Target: thioesterase superfamily protein from Kyrpidia tusciae

Target sequence: MIQERTRHSDSTIVEKIRRFEEIPSWAMVGLRVEDAGPGWAELRLPFHERLLQAMGRVHGGFIAMLIDSAVAAALWPTVEDGQAITTVDLKVNYVRPAVDQDLLAIAHVRHRGRTTGLADCSVVDAATRKEIAFGVALYMIVPA

Starting minibinder: HELTPEEQFLADFIEDLREILAVLREMDQGDYFEELLEEVDEEYDEDGPEEVAEARETIRARAAVVREMLAFVEALLAQ

Predicted complex (target, then binder):
Amino acid sequence: MIQERTRHSDSTIVEKIRRFEEIPSWAMVGLRVEDAGPGWAELRLPFHERLLQAMGRVHGGFIAMLIDSAVAAALWPTVEDGQAITTVDLKVNYVRPAVDQDLLAIAHVRHRGRTTGLADCSVVDAATRKEIAFGVALYMIVPA
Amino acid sequence: HELTPEEQFLADFIEDLREILAVLREMDQGDYFEELLEEVDEEYDEDGPEEVAEARETIRARAAVVREMLAFVEALLAQ
């Protein structure tokens, strides 16, 4: 399978973004910071039945939220006090169904300009590591 | 004449979009995906034909998303 090069963990960065777990939407869905370092973040979405859509698969909207959140987490350490991040566009390709396994989202910042950033994110099944979805996001960095 | 804060932000935004477009073009038009496809094909004996086919589909799906974002950024800059 396709492999990213080894990422270097940074506990200071992990601590900085772990506060996102207290955001009401993260807490409602159950998003957790798994790991992070310069220019990257890894989030976990633990499985629970409230994620399921009518056909018994994890709703694609939660997968998209996981991608959007992971990209934001990867970008956040580069953002100065008094700034915020807002999504301009998110493109997602869903390649495999997710049913009842934890998901891992691995996001990488590909470019960070003065006002905008580009990042991508792979979502994998935590047990098999097969890719569930891939996304590319364009963000603006704006005054809060 | 000096730019207002709003005019400076717009100029920075356009410059950033042009840099982002260059990154997306490198991801899409460089040898990156072709090299990945070649690596997958070279490893088929270890993974078997079905695993190779799945890996190739994944690579193509990633390329498609990059291409869609490239088109989106091009449209923004064309305004």
């Amino acid at each position: 399978m396709i492999q990213e090069r080894t990422r270097h963990s940074d506990s200071t960065i992990v601590e900085k973004i772990r506060r996102f777990e207290e955001i009401p939407s993260w807490a409602m869905v159950g998003l957790r910071v798994e790991d992070a370092g310069p220019g990257w973040a890894e989030l976990r979405l633990p499985f629970h039945e409230r994620l399921l859509q009518a056909m018994g698969r994890v709703h694609g909207g939660f997968i998209a939220m996981l991608i959007d959140s992971a990209v934001a987490a990867a970008l956040w350490p580069t953002v100065e006090d008094g700034q915020a991040i807002t999504t301009v566009d998110l493109k997602v390709n869903y390649v495999r169904p997710a049913v009842d396994q934890d998901l891992l989202a691995i996001a990488h910042v590909r470019h960070r300009g003065r006002t905008t950033g580009l990042a991508d994110c792979s979502v994998v099944d935590a047990a098999t590591r097969k890719e569930i979805a891939f996304g590319v996001a364009l963000y603006m960095i704006v005054p809060a | 004449h000096e730019l207002t804060p709003e005019e400076q932000f717009l100029a920075d935004f356009i410059e950033d979009l042009r840099e982002i477009l260059a990154v997306l073009r490198e991801m899409d038009q460089g040898d990156y995906f072709e090299e990945l496809l070649e690596e997958v094909d070279e490893e088929y004996d270890e993974d078997g034909p079905e695993e190779v086919a799945e890996a190739r589909e994944t690579i193509r799906a990633r390329a498609a998303v990059v291409r869609e974002m490239l088109a989106f950024v091009e449209a923004l800059l064309a305004q």

All structures and outcomes here are computed predictions, not laboratory measurements.

## Mutant 1

On the binder's third helix, Thr58 touches target Glu131, Arg62 salt-bridges that same glutamate, and Phe72 covers target Val88, Asp89, Lys91 and Leu138. Do T58H, R62Q and F72H help or hurt?

Prediction: Neither, so the starting design remains the best design so far. His58 meets target Val95 and His72 makes fewer contacts. Gln62 hydrogen-bonds to Glu131, perhaps standing in for the salt bridge.

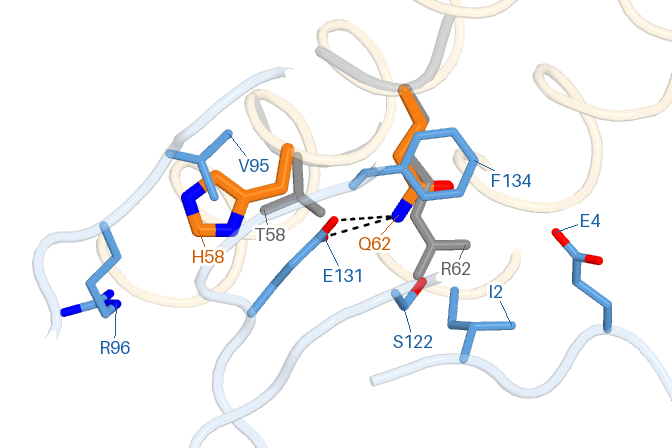
R62Q and T58H near target Val95, Glu131 and Phe134, with old side chains gray, new ones orange and target residues blue. These views use one predicted model apiece and draw its polar contacts as dashes; the text follows the consensus of the predictions, so the two can differ.

## Mutant 2

Binder Glu54 pairs with target Arg96 and Lys130, and Ala61's backbone hydrogen-bonds to target Asn93. What do E54G, A61G and F72W do to binding?

Prediction: They impair it and are discarded. Both glycines make only glancing contact, and Trp72 misses target Lys91. Lost charge pairing and a floppier helix may both contribute.

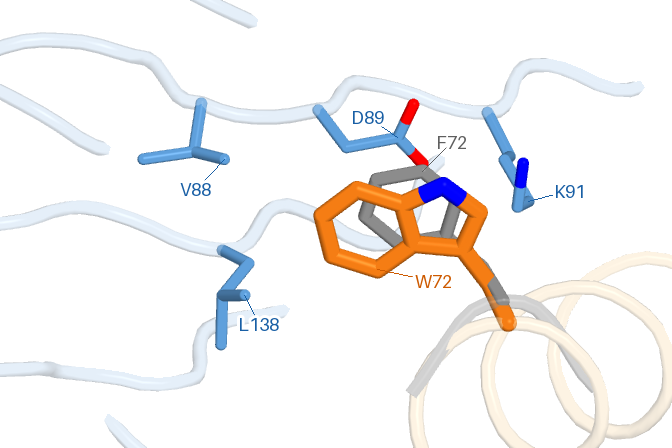
F72W beside target Val88, Asp89, Lys91 and Leu138.

## Mutant 3

Binder Glu19 hydrogen-bonds to target His111, while Val65 rests on the target's strands at Lys91, Asn93, Gly135 and Val136. What would you anticipate from E19Y with V65E?

Prediction: A decline, so neither is kept. Tyr19 touches His111 without the bond. Glu65 bonds to Asn93 but leaves Gly135 and Val136, a patch that probably prefers nonpolar cover.

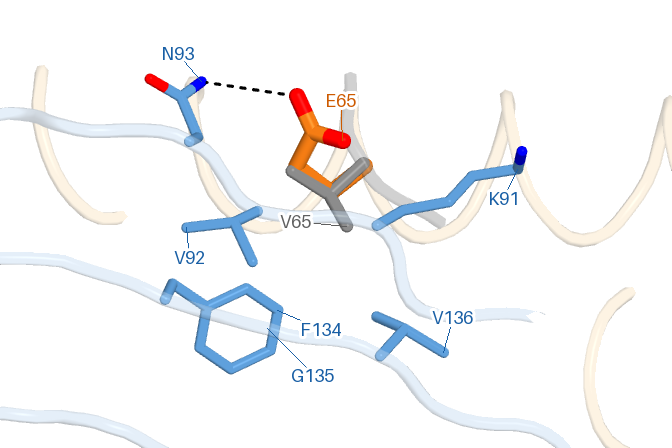
V65E near target Asn93, Gly135 and Val136.

## Mutant 4

On the binder's first helix, Asp16 hydrogen-bonds to the target backbone from Arg114 to Thr116, and Val23 touches target Leu118. Is it true that D16S, E19S and V23I leave predicted binding about equal?

Prediction: False; the mutant binds worse and is dropped. Ser16 bonds only to Thr116, Ser19 loses the bond to target His111, and Ile23 shifts toward that histidine. Serine probably cannot replace a carboxylate that gathers several backbone NH groups.

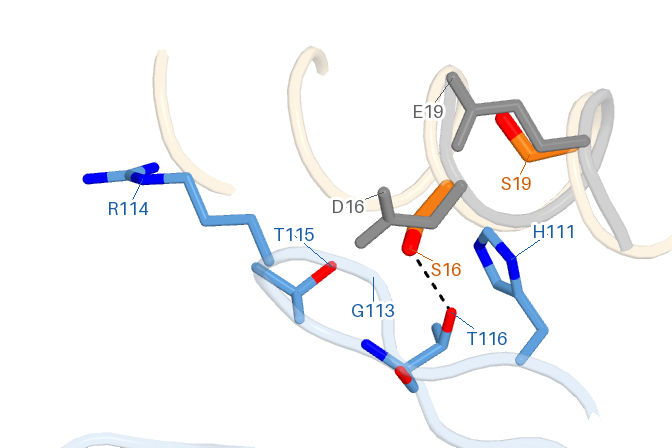
D16S and E19S beside target His111 and Arg114 to Thr116.

## Mutant 5

Binder Leu24 leans on target Leu118, and Ala61 sits at target Asn93. Do L24W and A61S help or hurt?

Prediction: They hurt and are set aside. Ser61 bonds to Asn93 and Trp24 reaches target Val136, but binder Ile20 loses target Leu138. The large ring may disturb neighboring packing.

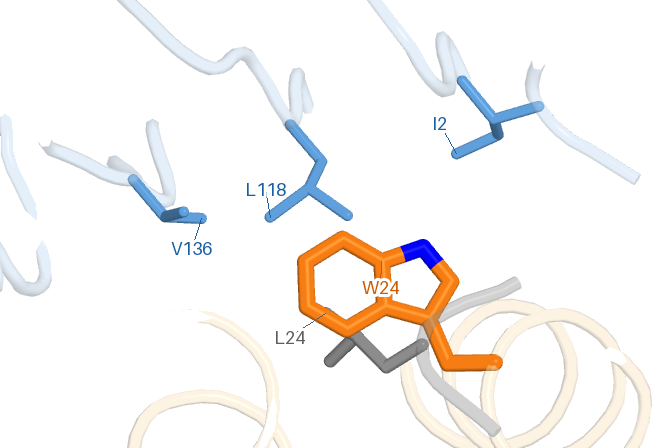
L24W near target Leu118 and Val136.

## Mutant 6

Binder Met69 stretches across target Asp89, Lys91 and Val136 to Leu138, next to Val65's patch, while Leu24 contacts target Leu118. How do L24V, V65W and M69Q affect binding?

Prediction: They impair it severely and are rejected. No reliable bound arrangement emerges. Changing the size or polarity of three nonpolar contacts at once plausibly spoils the fit.

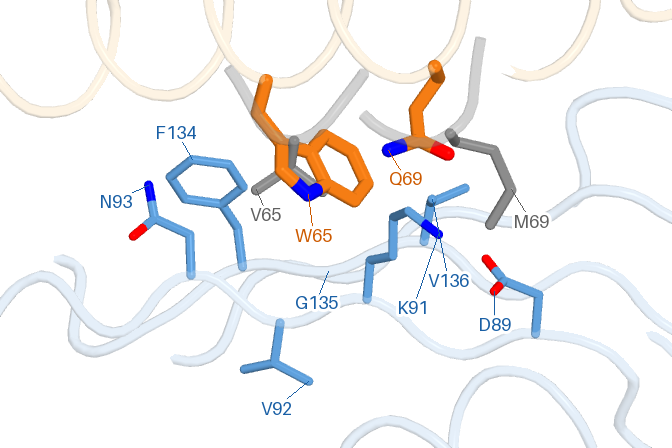
V65W and M69Q by target Asp89, Lys91, Asn93 and Val136.

## Mutant 7

Binder Phe9 lies against target Thr115 and Met140, and Leu24 against target Leu118. What would you expect from F9K with L24I?

Prediction: A decline, and neither carries forward. Ile24 still touches Leu118, but Lys9 finds no lasting partner, suggesting that the lost aromatic packing matters.

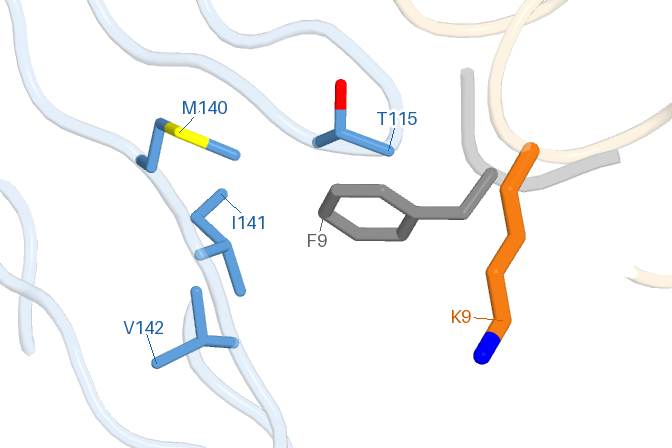
F9K near target Thr115, Met140 and Val142.

## Mutant 8

Binder Asp16 holds the target's Arg114 loop, whereas Glu51 only grazes target Lys130. True or false: the D16L, E51S mutant is predicted to match the best design so far?

Prediction: False; it binds far worse and is discarded, with no dependable placement on the target. Leucine's side chain cannot accept hydrogen bonds, making it the likelier cause.

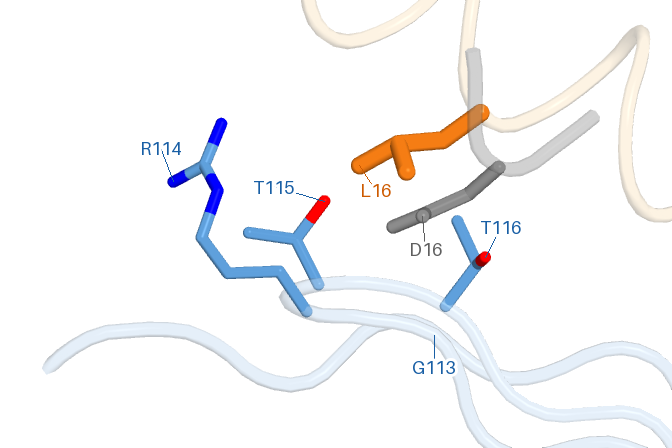
D16L beside target Gly113 to Thr116.

## Mutant 9

Binder Phe13 touches target Thr116 and Met140, Ala61 meets target Asn93, and Phe72 spans the patch around target Asp89. Do F13Y, A61S and F72A help or hurt?

Prediction: Neither, and none is adopted. Tyr13 keeps both partners and Ser61 bonds to Asn93. Ala72 nearly loses contact, so that ring appears dispensable. Serine's tolerance here also points toward L24W as mutant 5's problem.

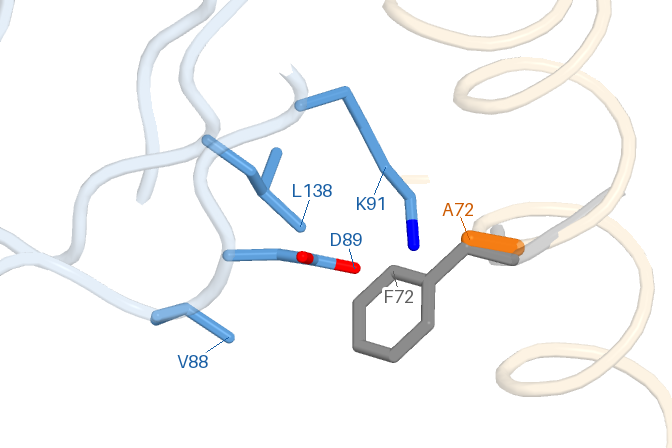
F72A near target Val88, Asp89, Lys91 and Leu138.

## Mutant 10

Binder Ala61 and Phe72 again start beside target Asn93 and Asp89, respectively. What do A61Q and F72H do to binding?

Prediction: They leave it about unchanged and are not retained. Gln61 bonds to Asn93 and touches target Val95, while His72 bonds to Asp89. These bonds may merely replace bonds to water.

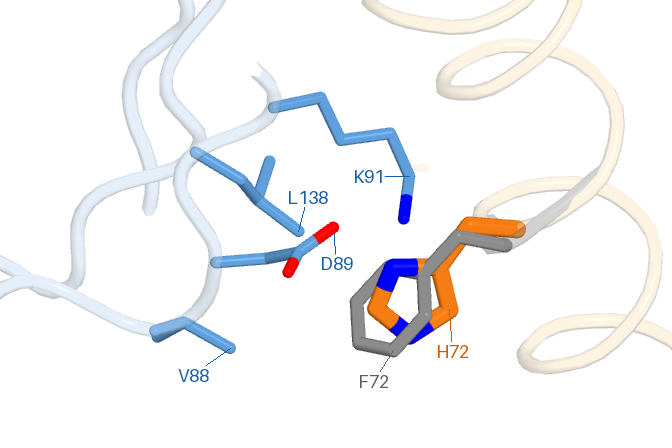
F72H beside target Asp89 and Lys91.

## Mutant 11

Binder Ile20 sits among target His111, Thr116, Leu118 and Leu138. Ala64 skims target Asn93, and Glu68 touches target Lys91. What would you anticipate from I20V, A64E and E68A?

Prediction: An improvement, making this the best design so far. Val20 releases only His111, Glu64 bonds to Asn93, and Ala68 still touches Lys91. Binder Phe9 gains target Val142 and Pro143, although Asp16 and Glu19 each lose a hydrogen bond. The smaller valine may let the first helix settle differently, but no edit is tested alone.

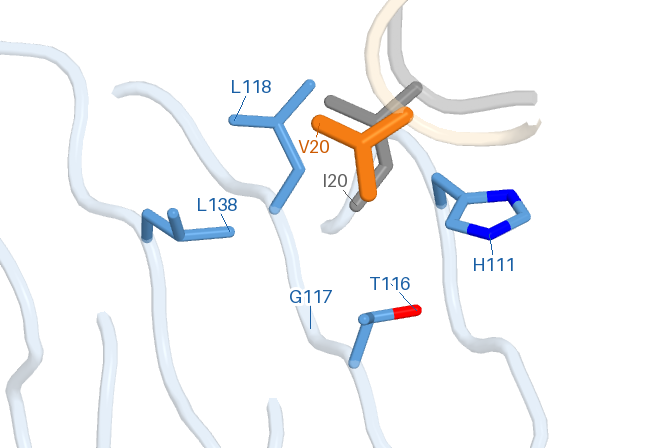
I20V among target His111, Thr116, Leu118 and Leu138.

## Mutant 12

Binder Phe13 now contacts target Val88, Thr115, Thr116 and Met140. Val23 touches target His111 and Leu118, and Ile59 brushes target Ile2. Is it true that F13Q, V23W and I59F leave predicted binding about equal?

Prediction: False; the mutant binds far worse and is dropped. Gln13 retains only Thr115, Trp23 trades His111 for target Arg110, and Phe59 has no steady partner. Binder Asp16 also loses its salt bridge to target Arg114. Removing one ring and adding another may unseat the first helix.

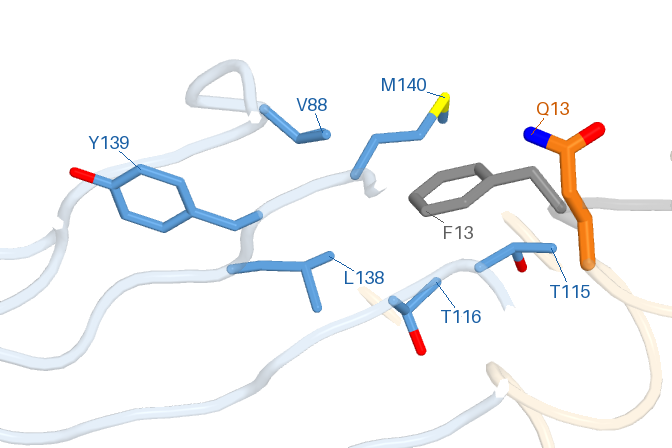
F13Q near target Val88, Thr115, Thr116 and Met140.

## Mutant 13

Tyr32, on the binder's second helix, has no consistent target contact, and Val66 hardly reaches target Val136. Do Y32L and V66I help or hurt?

Prediction: Neither, so mutant 11 stays. Leu32 remains unengaged and Ile66 touches target Phe134, apparently too small a gain to matter.

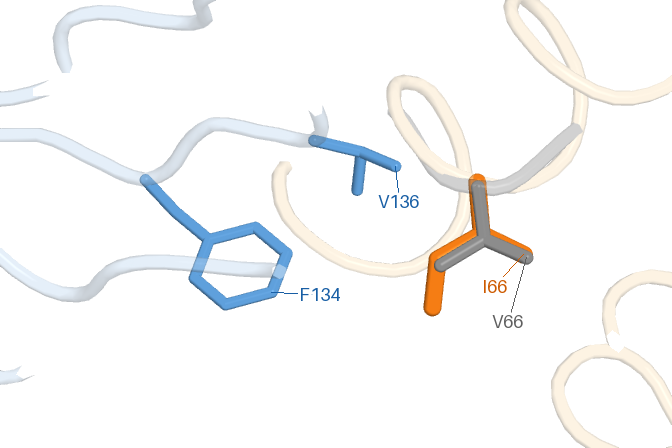
V66I beside target Phe134 and Val136.

## Mutant 14

Binder Val20 nestles against target Thr116, Leu118 and Leu138, while Glu51 has no stable partner. What do V20I and E51F do to binding?

Prediction: They impair it and are not kept. Phe51 contacts nothing steadily. Ile20 regains target His111 but loses Thr116 and Leu138, and binder Phe9 leaves target Pro143. This partial reversal of mutant 11 suggests that valine fits better, though E51F could contribute.

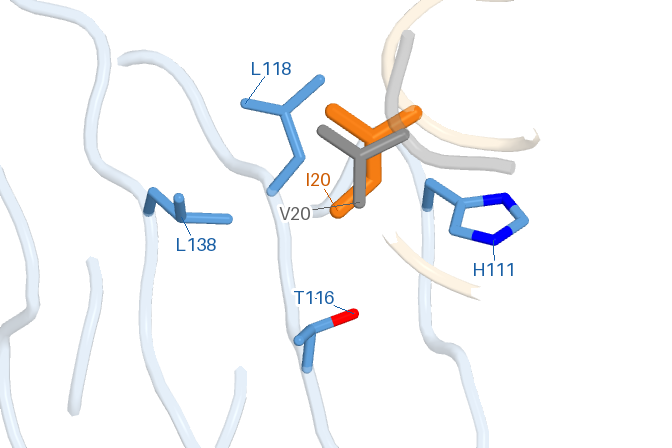
V20I among target His111, Thr116, Leu118 and Leu138.

## Mutant 15

Binder Leu17 and Met69 both touch target Leu138, the methionine also spanning the neighboring strand. What would you expect from L17F with M69Y?

Prediction: A steep decline, so both are rejected. Phe17 keeps Leu138, and Tyr69 even adds hydrogen bonds to target Asp89 and Leu138. Binder Phe13 and Val20 each lose a contact, hinting at crowding, but the contacts do not explain so large a drop.

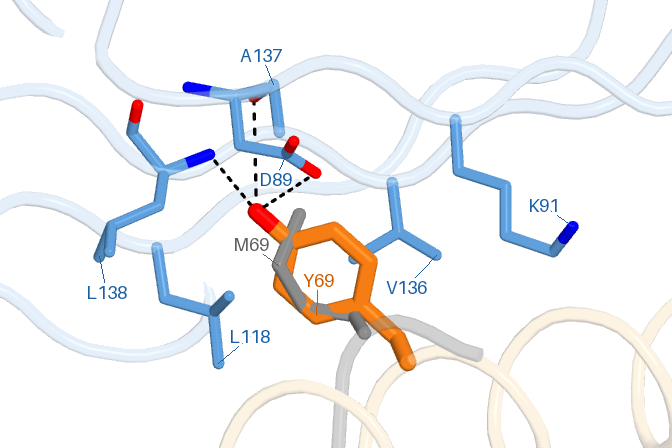
M69Y near target Asp89, Lys91, Val136 and Leu138.

## Mutant 16

Binder Asp16 salt-bridges target Arg114 and hydrogen-bonds to target Thr115, with Leu17 on target Leu138. True or false: the D16W, L17Y mutant is predicted to match the best design so far?

Prediction: False; it binds far worse and is discarded. No trustworthy complex emerges. Losing the carboxylate while adding two bulky rings probably leaves the loop without a fitting partner.

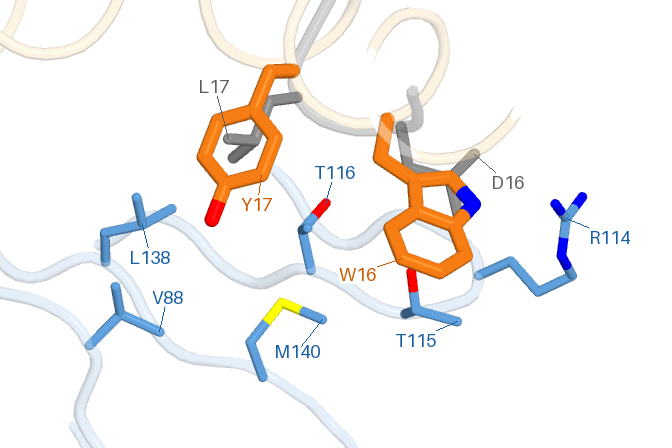
D16W and L17Y near target Arg114, Thr115 and Leu138.

## Mutant 17

Binder Asp12 only just reaches target Arg114 and Thr115, and Ala63 has no regular target contact. Do D12E and A63R help or hurt?

Prediction: They help, and this becomes the best design so far. Glu12 salt-bridges Arg114, while Arg63 stays uninvolved. Binder Tyr32 gains a bond to target Arg110, and Glu64 loses its bond to target Asn93. Glutamate's longer reach is a plausible cause, though A63R may act indirectly.

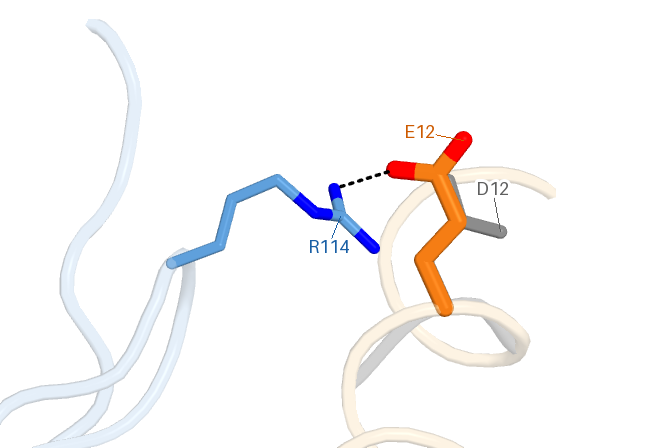
D12E beside target Arg114.

## Mutant 18

Binder Leu70 makes no lasting target contact, and Phe72 touches target Val88 and Asp89. What do L70I and F72A do to binding?

Prediction: They leave it essentially unchanged and are not adopted. Ile70 stays out of contact and Ala72 only skims the target, again suggesting that the ring contributes little.

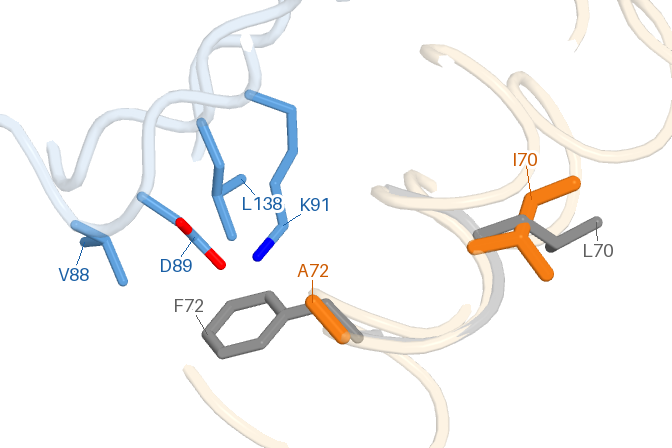
F72A and L70I, with target Val88, Asp89, Lys91 and Leu138.

## What the predictions favor

The best design overall is mutant 17, carrying D12E, I20V, A63R, A64E and E68A. It is predicted to bind far better than the starting design.

Final sequence: HELTPEEQFLAEFIEDLREVLAVLREMDQGDYFEELLEEVDEEYDEDGPEEVAEARETIRARREVVRAMLAFVEALLAQ

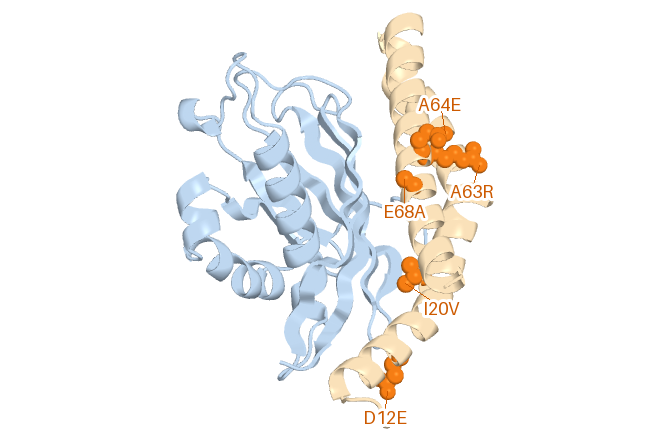
The final complex, with the target pale blue, the binder pale orange and side chains that differ from the start as orange spheres.

The predictions favor acidic residues facing the target's Arg114 loop: aspartate at binder position 16 and glutamate at 12. Around target Thr115 and Met140, they favor aromatic rings at binder positions 9 and 13.

Across target Leu118, Val136 and Leu138, they favor modest nonpolar side chains: binder Leu17, Val20, Val23, Leu24, Val65 and Met69. Binder Glu54 and Arg62 supply complementary charges near target Arg96 and Glu131, although glutamine is tolerated at 62. Binder positions 61 and 72 accept several side chains.

Because edits come in groups, individual effects remain inferences. The predictions argue against replacing binder Asp16, exchanging the first helix's phenylalanines for nonaromatic polar residues, and putting large rings or polar groups into the central nonpolar patch.